# Mutating an antibody Fv against the toxin RelE

The target is the addiction module toxin RelE from Bdellovibrionales.

Target sequence: MNHVVWNQKVLKELRSFPEEVKDQLGFLIYRLQLGENVGMPQSRSMSSLGMGCHELRVKDKSGIFRVFYYLKIKDKVLIFHAFQKKTEKTSAKDLEQGKKNLKEMLNEKV

Starting Fv, with each chain numbered sequentially: VH: EVQLVESGGGLVQPGGSLRLSCAASGFTFDENIVHWVRQAPGKGLEWVGWIDTKDGDTDYADSVKGRFTISADTSKNTAYLQMNSLRAEDTAVYYCARVEKNRLYWGQGTLVTVSS VL: DIQMTQSPSSLSASVGDRVTITCRASQDIELNLAWYQQKPGKAPKLLIYSLLSSFSGVPSRFSGSGSGTDFTLTISSLQPEDFATYYCQQLYQSSPTFGQGTKVEIK

Folding the sequences together gives this model.
Amino acid sequence: MNHVVWNQKVLKELRSFPEEVKDQLGFLIYRLQLGENVGMPQSRSMSSLGMGCHELRVKDKSGIFRVFYYLKIKDKVLIFHAFQKKTEKTSAKDLEQGKKNLKEMLNEKV
Amino acid sequence: EVQLVESGGGLVQPGGSLRLSCAASGFTFDENIVHWVRQAPGKGLEWVGWIDTKDGDTDYADSVKGRFTISADTSKNTAYLQMNSLRAEDTAVYYCARVEKNRLYWGQGTLVTVSS
Amino acid sequence: DIQMTQSPSSLSASVGDRVTITCRASQDIELNLAWYQQKPGKAPKLLIYSLLSSFSGVPSRFSGSGSGTDFTLTISSLQPEDFATYYCQQLYQSSPTFGQGTKVEIK
């Protein structure tokens, strides 16, 4: 079991996504809460964000959506960035915002 | 077809023991958490415990700690609930539940009656 | 273990009514809550698995709200198939306890 910790700005961003995207992301997060492993194609490791970092991957007719999360196995999932991709590559802006958010959340968890 | 089937329920005296089985079919190997949930007649749902079949990790409700043990045999795709020192308040329908892909699956339940 | 308290224990309502069920946690669980529906003689069904969305195939009339200790399940226009018992479950601890349930009956 892994309880989910939300960055509040990120939660607000997720709630703005299309309903089908929220349905898919919501169930993937539910699986993570139960302690299930979520792998490709729905989730991949993100070494560029650091150890324990991953992204959820959802696509529908309105676009491509990503959610960055940090997994501490048997403890918690930190949801620290969410965005709609504008290009095939994740922008440097989204990577840097994710790193900033994660640092803040990890410091607050102390 | 994805299916969960509980078995092993029946009548048992207080202080007795019983072992329930949760047999899974049609599941992929990526799903690894099995939950046990019970429901006393006319009452609500009560979480009993779970097992992580990958590493054997478990947790239990306070009401059953020290009396119930969850185990799994991955070669048979089956989880077990060993119930010892049974009490009248353990009388319930016992369900197992497990995720597969995009859905939470439940078995049909098996009735355990603890009575003199 | 975290205790989950639902209110009311039961209610009677007519088709088309707006129904509200509340769930209170004994401690802050942030947003870590799920809602289930159970009909007599059947296993429970997952309805709401985060405050982001409902499960695929769940009607849009079902919605969840709240955070911290106080949560609400709303059925905006009750349908005949919605007469059932509803449960909340906290997913915050490794011991994911249920509320005692709320029975929704035909008036």
């Amino acid at each position: 079991m892994n309880h989910v910790v939300w960055n509040q700005k990120v939660l607000k961003e997720l709630r703005s996504f299309p309903e089908e995207v929220k349905d898919q992301l919501g169930f993937l997060i539910y699986r993570l809460q139960l302690g299930e492993n979520v792998g490709m194609p729905q989730s991949r490791s993100m070494s560029s964000l650091g150890m324990g970092c991953h992204e959820l991957r959802v696509k529908d007719k309105s676009g491509i959506f990503r959610v960055f999360y940090y997994l501490k196995i048997k403890d918690k999932v930190l949801i620290f960035h969410a965005f709609q991709k504008k290009t095939e590559k994740t922008s440097a802006k989204d990577l840097e915002q994710g790193k900033k958010n994660l640092k803040e959340m990890l410091n607050e968890k102390v | 077809e994805v299916q969960l089937v509980e078995s092993g329920g029946g009548l048992v005296q207080p202080g007795g023991s019983l072992r329930l089985s949760c047999a899974a079919s049609g599941f992929t190997f990526d799903e690894n958490i099995v939950h046990w949930v019970r429901q006393a007649p006319g009452k609500g749902l009560e979480w009993v415990g779970w097992i992580d079949t990958k590493d054997g990790d478990t947790d239990y409700a306070d009401s059953v700690k020290g009396r119930f043990t969850i185990s799994a045999d991955t070669s048979k795709n089956t989880a077990y609930l060993q119930m010892n020192s049974l009490r009248a308040e353990d009388t319930a329908v016992y369900y197992c539940a497990r995720v597969e892909k995009n859905r939470l699956y439940w078995g049909q339940g098996t009735l355990v009656t603890v009575s003199s | 273990d975290i205790q989950m308290t639902q209110s009311p224990s039961s209610l009677s309502a007519s088709v088309g009514d707006r129904v509200t069920i509340t769930c209170r946690a004994s401690q802050d669980i942030e947003l870590n809550l799920a809602w289930y529906q159970q009909k007599p003689g059947k296993a429970p069904k997952l309805l709401i698995y985060s405050l982001l969305s409902s499960f695929s195939g769940v009607p849009s009339r079902f919605s969840g709200s709240g955070s911290g200790t106080d949560f609400t399940l709303t059925i905006s226009s009750l349908q005949p198939e919605d007469f059932a018992t509803y449960y909340c479950q906290q997913l915050y601890q490794s011991s994911p306890t249920f509320g005692q349930g709320t029975k929704v009956e035909i008036k």

All structures and binding effects here are computed estimates, and only experiments could confirm them.

## The light chain around target Tyr30 and Gln33

Round 1 changes light Tyr49 to Val and light Leu91 to Tyr. Tyr49, a framework residue, lies against target Gly26, Phe27 and Tyr30 and hydrogen-bonds to the Asp23 backbone, while Leu91 in CDR-L3 rests on target Tyr30 and Gln33. The variant is predicted to bind much more weakly than the starting design. It has no reliable docked structure. Removing one broad ring and crowding in another could each do harm.

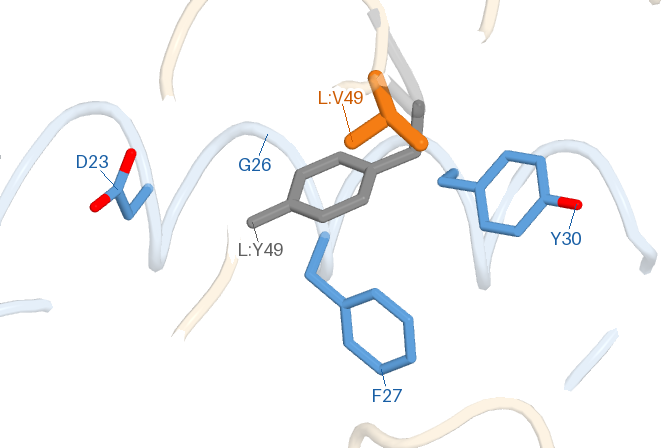
Light Tyr49 to Val near target Asp23, Gly26, Phe27 and Tyr30, with the old side chain gray, the new one orange and the target blue. Dashes in these pictures mark polar contacts in a single prediction; some don't hold up in repeat predictions, and the text doesn't count them.

Round 2 pairs heavy Asp30 to Leu, at a CDR-H1 site with no lasting target contact, with light Leu91 to Ser. Again the design is predicted to bind far worse. Leu30 stays clear of the target. Ser91 hydrogen-bonds to target Gln33 but gives up the packing on Tyr30, and heavy Ile33 loses its packing on target Gly35 and Glu36. Polar bonds may be a poor substitute for leucine's nonpolar surface, though the two mutations cannot be separated.

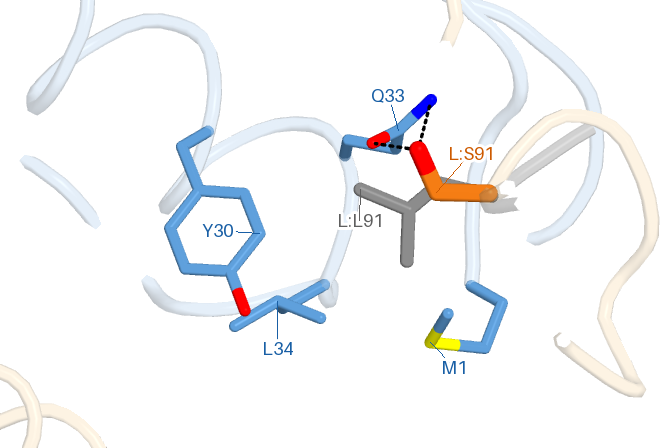
Light Leu91 to Ser, with target Met1, Tyr30, Gln33 and Leu34.

In round 3, light Asn32 becomes Gly. This CDR-L1 asparagine sits against target His3 and Val4 and hydrogen-bonds to both the Val4 backbone and Gln33. The result is expected to be a weaker binder. Glycine only grazes Gln33, so the likely cost is the amide that tied the target's first strand to its helix.

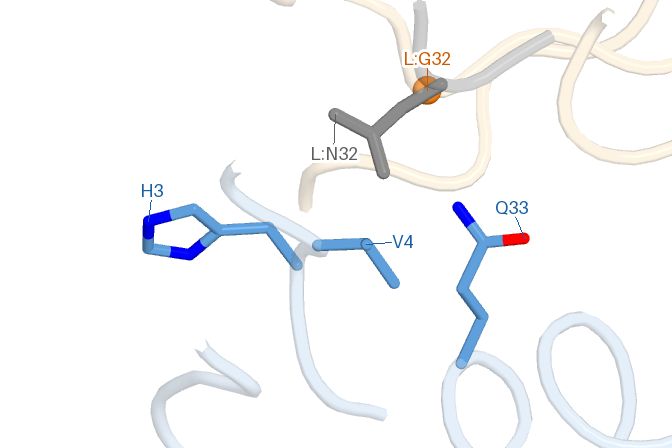
Light Asn32 to Gly, with target His3, Val4 and Gln33.

## CDR-H3 and the light loops near target Trp6

Round 4 changes heavy Asp30 to Arg and heavy Leu104 to Tyr. Asp30 is off the interface, and Leu104 in CDR-H3 just brushes target Phe27 and Tyr30. This pair is predicted to bind much worse, and the model cannot place it confidently. Tyrosine may be too bulky beside those target rings, but the arginine could also contribute.

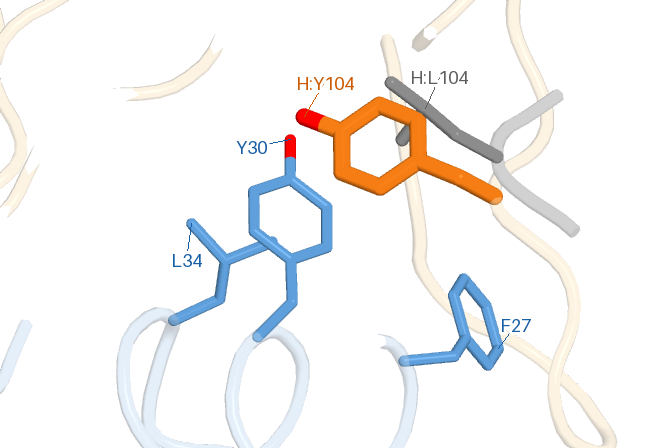
Heavy Leu104 to Tyr, with target Phe27, Tyr30 and Leu34.

Round 5 combines heavy Asp30 to Thr with light Glu30 to Tyr, a CDR-L1 position that only skims target Val4 and Val5. The Fv is predicted to bind more weakly. Thr30 makes no stable contact, while the new tyrosine reaches target Val110 at the C-terminus. That added contact does not explain the decline; losing either acidic group might.

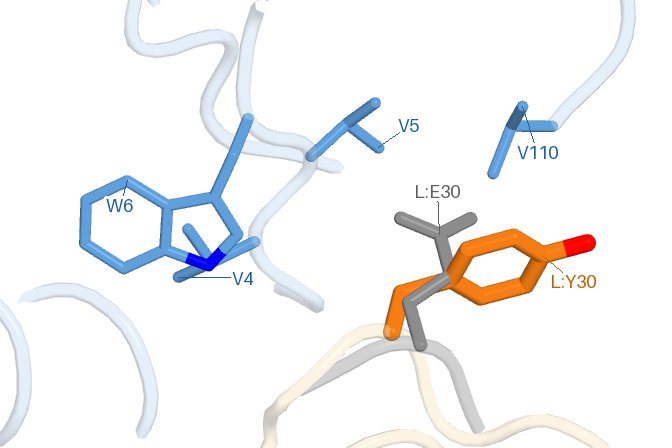
Light Glu30 to Tyr, with target Val4, Val5, Trp6 and Val110.

Round 6 changes light Leu52 to Phe in CDR-L2, where the leucine lies on target Trp6 and Leu14. This variant is predicted to bind more tightly, and it becomes the current lead. The ring keeps both partners and extends to target Lys22, Gly26 and Ile29, while light Tyr49 shifts from Gly26 toward Gln33. A larger hydrophobic side chain probably fills the surface between strand and helices more completely.

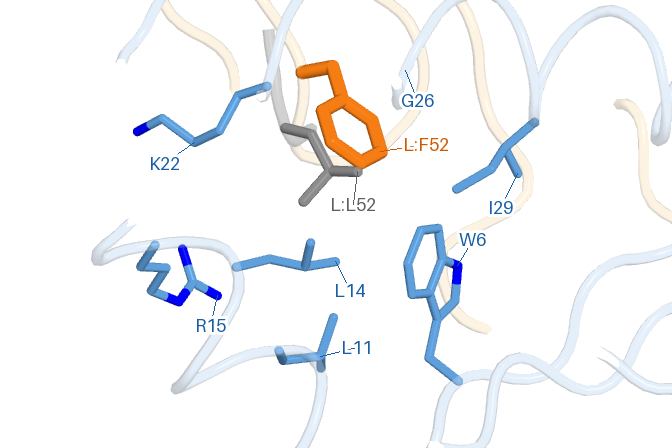
Light Leu52 to Phe, with target Trp6, Leu11, Leu14, Arg15, Lys22, Gly26 and Ile29.

Round 7 takes heavy Leu104, at the edge of target Phe27 and Tyr30, to Arg. Compared with the current lead, it is expected to be a far weaker binder. The arginine does pack and hydrogen-bond with target Tyr30, but light Phe52 loses target Ile29 and heavy Asp57 no longer packs on target Lys74. Putting a charge among aromatic rings, not far from target Arg31, may cost more than the new bond returns.

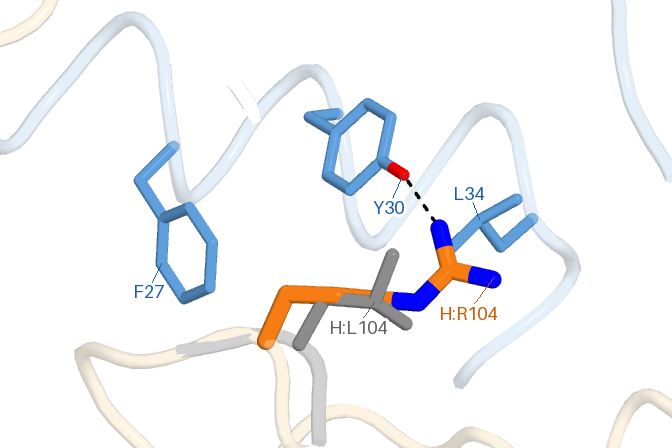
Heavy Leu104 to Arg, with target Phe27, Tyr30 and Leu34.

Round 8 tests light Glu30 to Val, again at the fringe of target Val4 and Val5. The mutant is predicted to bind worse. Valine makes only glancing contact with target Val4 and Trp6, and light Tyr49 slides from Ile29 and Gln33 toward Asp23, Gly26 and Phe27. Both replacements of this glutamate remove a negative charge, which may matter at a distance against a lysine-rich target.

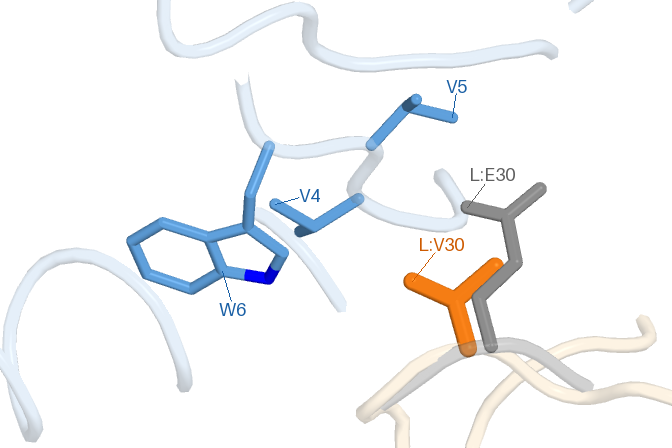
Light Glu30 to Val, with target Val4, Val5 and Trp6.

## The target's Glu36 loop and the surface from Trp6 to Phe27

In round 9, heavy Ile33 becomes Lys. This CDR-H1 isoleucine covers target Gly35 and Glu36, and its backbone hydrogen-bonds to Glu36. The design is predicted to bind much more weakly. Rather than pairing with Glu36, the lysine turns to Gly35 and the Leu34 backbone, and heavy Asp52 and Asp55 lose their salt bridges to target Lys74. The new positive charge plausibly disturbs that acidic CDR-H2 cluster.

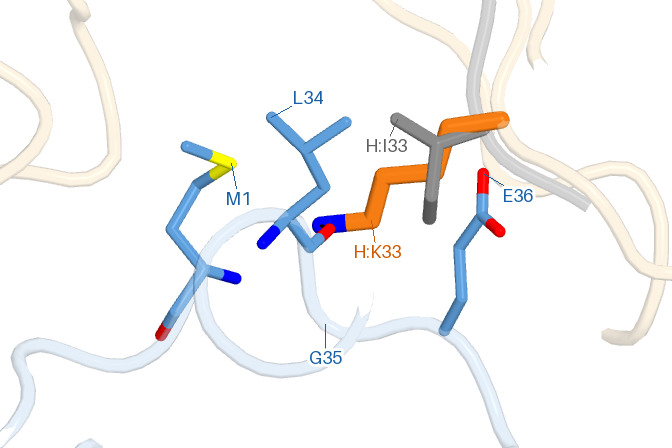
Heavy Ile33 to Lys, with target Met1, Leu34, Gly35 and Glu36.

Round 10 changes heavy Arg103 to Tyr and light Phe55 to His. Both border target Phe27, the CDR-H3 arginine loosely and the CDR-L2 phenylalanine in direct packing. A much weaker binder is expected, and no dependable pose emerges. Histidine may be too polar to replace that ring contact, although the heavy-chain mutation could equally be responsible.

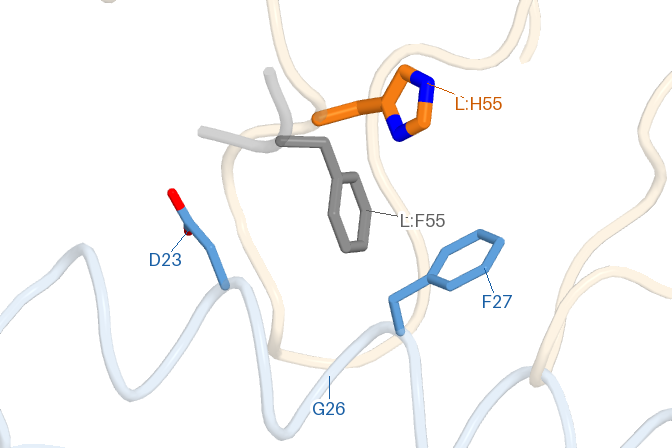
Light Phe55 to His, laid onto the earlier design's pose, with target Asp23, Gly26 and Phe27.

Round 11 brings light Leu31 to Ile together with light Ser53 to Met. Leu31 sits on target Trp6 and Leu11, and Ser53 is just within reach of target Glu19 and Asp23. The combination is predicted to bind worse. Ile31 keeps the same partners and Met53 meets target Trp6 and Gly26, but light Phe52 loses Gly26 and light Asn32 stops packing on His3 and Val4. The new side chains seem to displace useful neighbours.

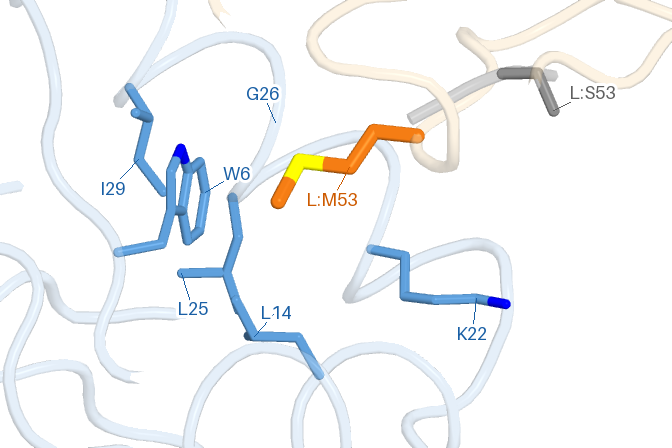
Light Ser53 to Met, with target Trp6, Leu14, Lys22, Leu25, Gly26 and Ile29.

Round 12 changes heavy Ile33 to Ala, over target Gly35 and Glu36, and heavy Asn102 to Arg, in light contact with target Phe27. This Fv is predicted to bind far more weakly. Ala33 keeps the backbone bond to Glu36 but sheds the packing, and heavy Asn32 moves against Glu36. Arg102 merely grazes target Gln24 and Phe27. Either the smaller side chain or the extra positive charge could account for the loss.

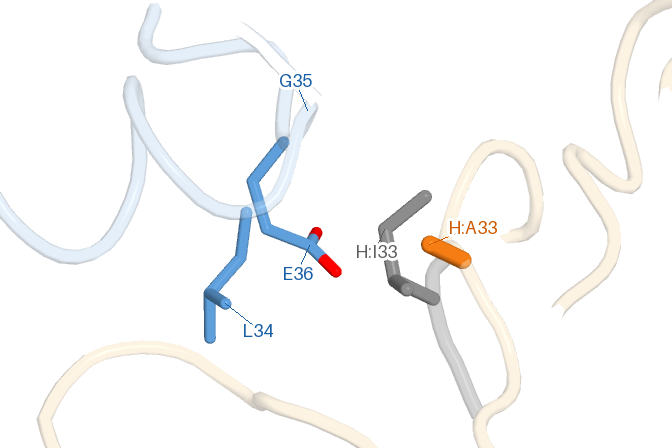
Heavy Ile33 to Ala, with target Leu34, Gly35 and Glu36.

## CDR-L3 against the target helix

Round 13 changes light Leu91 to Asn. In the current lead, this leucine packs against target Tyr30 and Gln33, with a backbone hydrogen bond to Gln33. The mutation alone yields what is expected to be a much weaker binder, with no trustworthy pose. Asparagine is close to leucine in size, which suggests that the site needs nonpolar character.

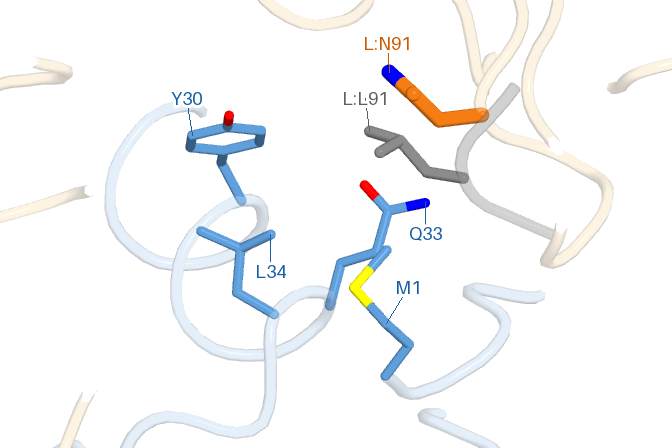
Light Leu91 to Asn, with target Met1, Tyr30, Gln33 and Leu34.

Round 14 tries light Leu91 to His along with light Tyr92 to Phe, whose original ring rests on target His3. The pair is predicted to bind far worse, and its placement is uncertain. Phenylalanine removes only a hydroxyl, so the polar ring at 91 is the likelier cause, though it is not tested alone.

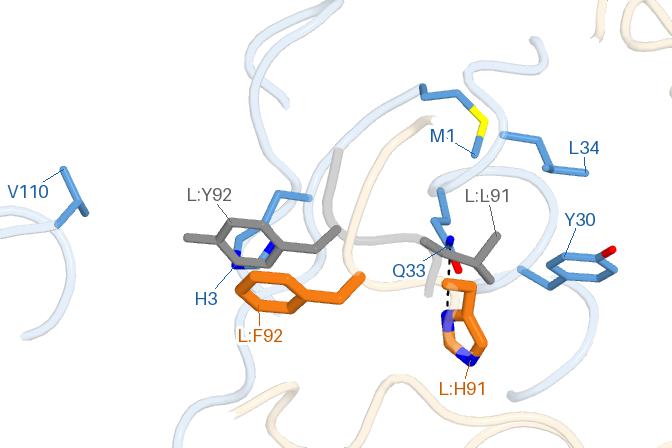
Light Leu91 to His and Tyr92 to Phe, with target Met1, His3, Tyr30, Gln33, Leu34 and Val110.

In round 15, light Leu91 becomes Pro at the same Tyr30 and Gln33 contact. It too is predicted to bind much more weakly, without a convincing pose. Proline is nonpolar, but it is short and constrains the backbone. Taken together, the replacements suggest that leucine's reach and shape matter along with its hydrophobicity.

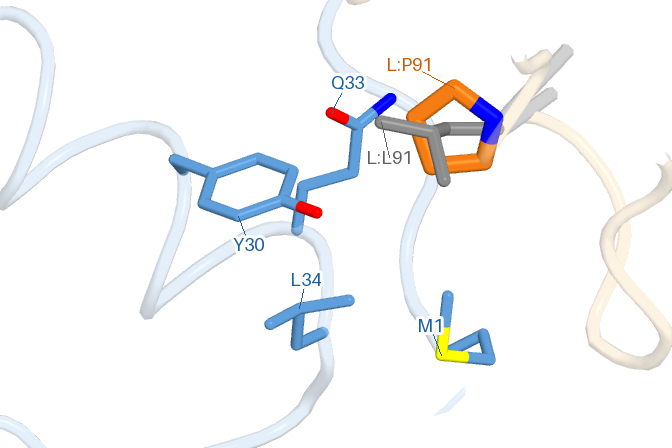
Light Leu91 to Pro, with target Met1, Tyr30, Gln33 and Leu34.

## CDR-H1 beside target Arg31 and Glu36

Round 16 combines heavy Glu31 to Thr with heavy Ile33 to Ala. Glu31 forms a salt bridge with target Arg31 but also presses against the like-charged Glu36, the residue that Ile33 covers along with Gly35. This design is predicted to bind better and becomes the current lead. Thr31 and Ala33 both pack on Glu36, and the backbone bond from position 33 survives. Heavy Asn32 now hydrogen-bonds to the target's Gly35 backbone and lies against Glu36 and Asn37.

Less repulsion and less bulk probably let the loops settle together, despite the lost salt bridge. Since Ala33 also appears in round 12, either Arg102 is the liability there or alanine needs Thr31 beside it.

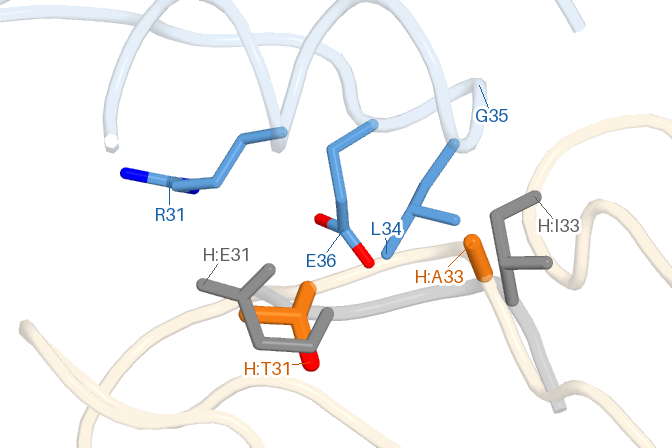
Heavy Glu31 to Thr and Ile33 to Ala, with target Arg31, Leu34, Gly35 and Glu36.

## What RelE asks of a binder

The best design overall carries light Leu52 to Phe, heavy Glu31 to Thr and heavy Ile33 to Ala. Its interface is confidently modelled, and it is predicted to bind far more tightly than the start.

Final sequence: VH: EVQLVESGGGLVQPGGSLRLSCAASGFTFDTNAVHWVRQAPGKGLEWVGWIDTKDGDTDYADSVKGRFTISADTSKNTAYLQMNSLRAEDTAVYYCARVEKNRLYWGQGTLVTVSS VL: DIQMTQSPSSLSASVGDRVTITCRASQDIELNLAWYQQKPGKAPKLLIYSLFSSFSGVPSRFSGSGSGTDFTLTISSLQPEDFATYYCQQLYQSSPTFGQGTKVEIK

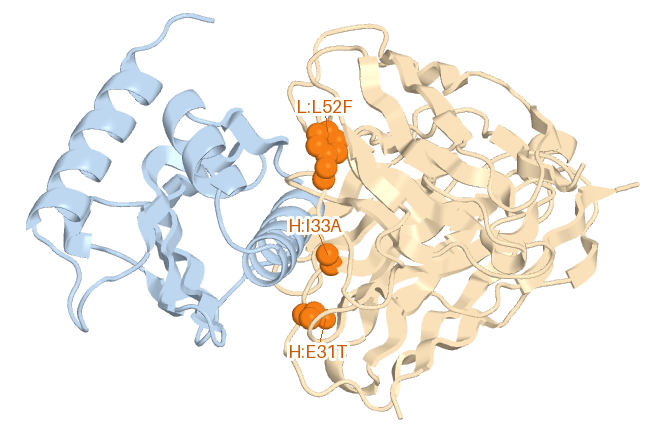
The whole final complex, with the target pale blue, the binder pale orange and the side chains that differ from the start as orange spheres.

The predictions favor nonpolar and aromatic cover over target Phe27 and Tyr30, supplied by light Leu46, Tyr49 and Leu91 and by heavy Val99 and Leu104. Light 91 does best as leucine, and light 32 as an amide that links target Val4 and Gln33. Near target Trp6 and Leu14, phenylalanine is preferred at light 52, although in the final model it is neighbouring Leu51 that packs on those residues.

On the heavy side, the predictions favor small, neutral residues at 31 and 33, with Asn32 hydrogen-bonding along target Gly35 to Asn37 and with Asp52, Asp55 and Asp57 gathered around target Lys74. They argue against a positive charge at heavy 33 or 104, against replacing light Glu30, and against adding a contact at the expense of those already in place.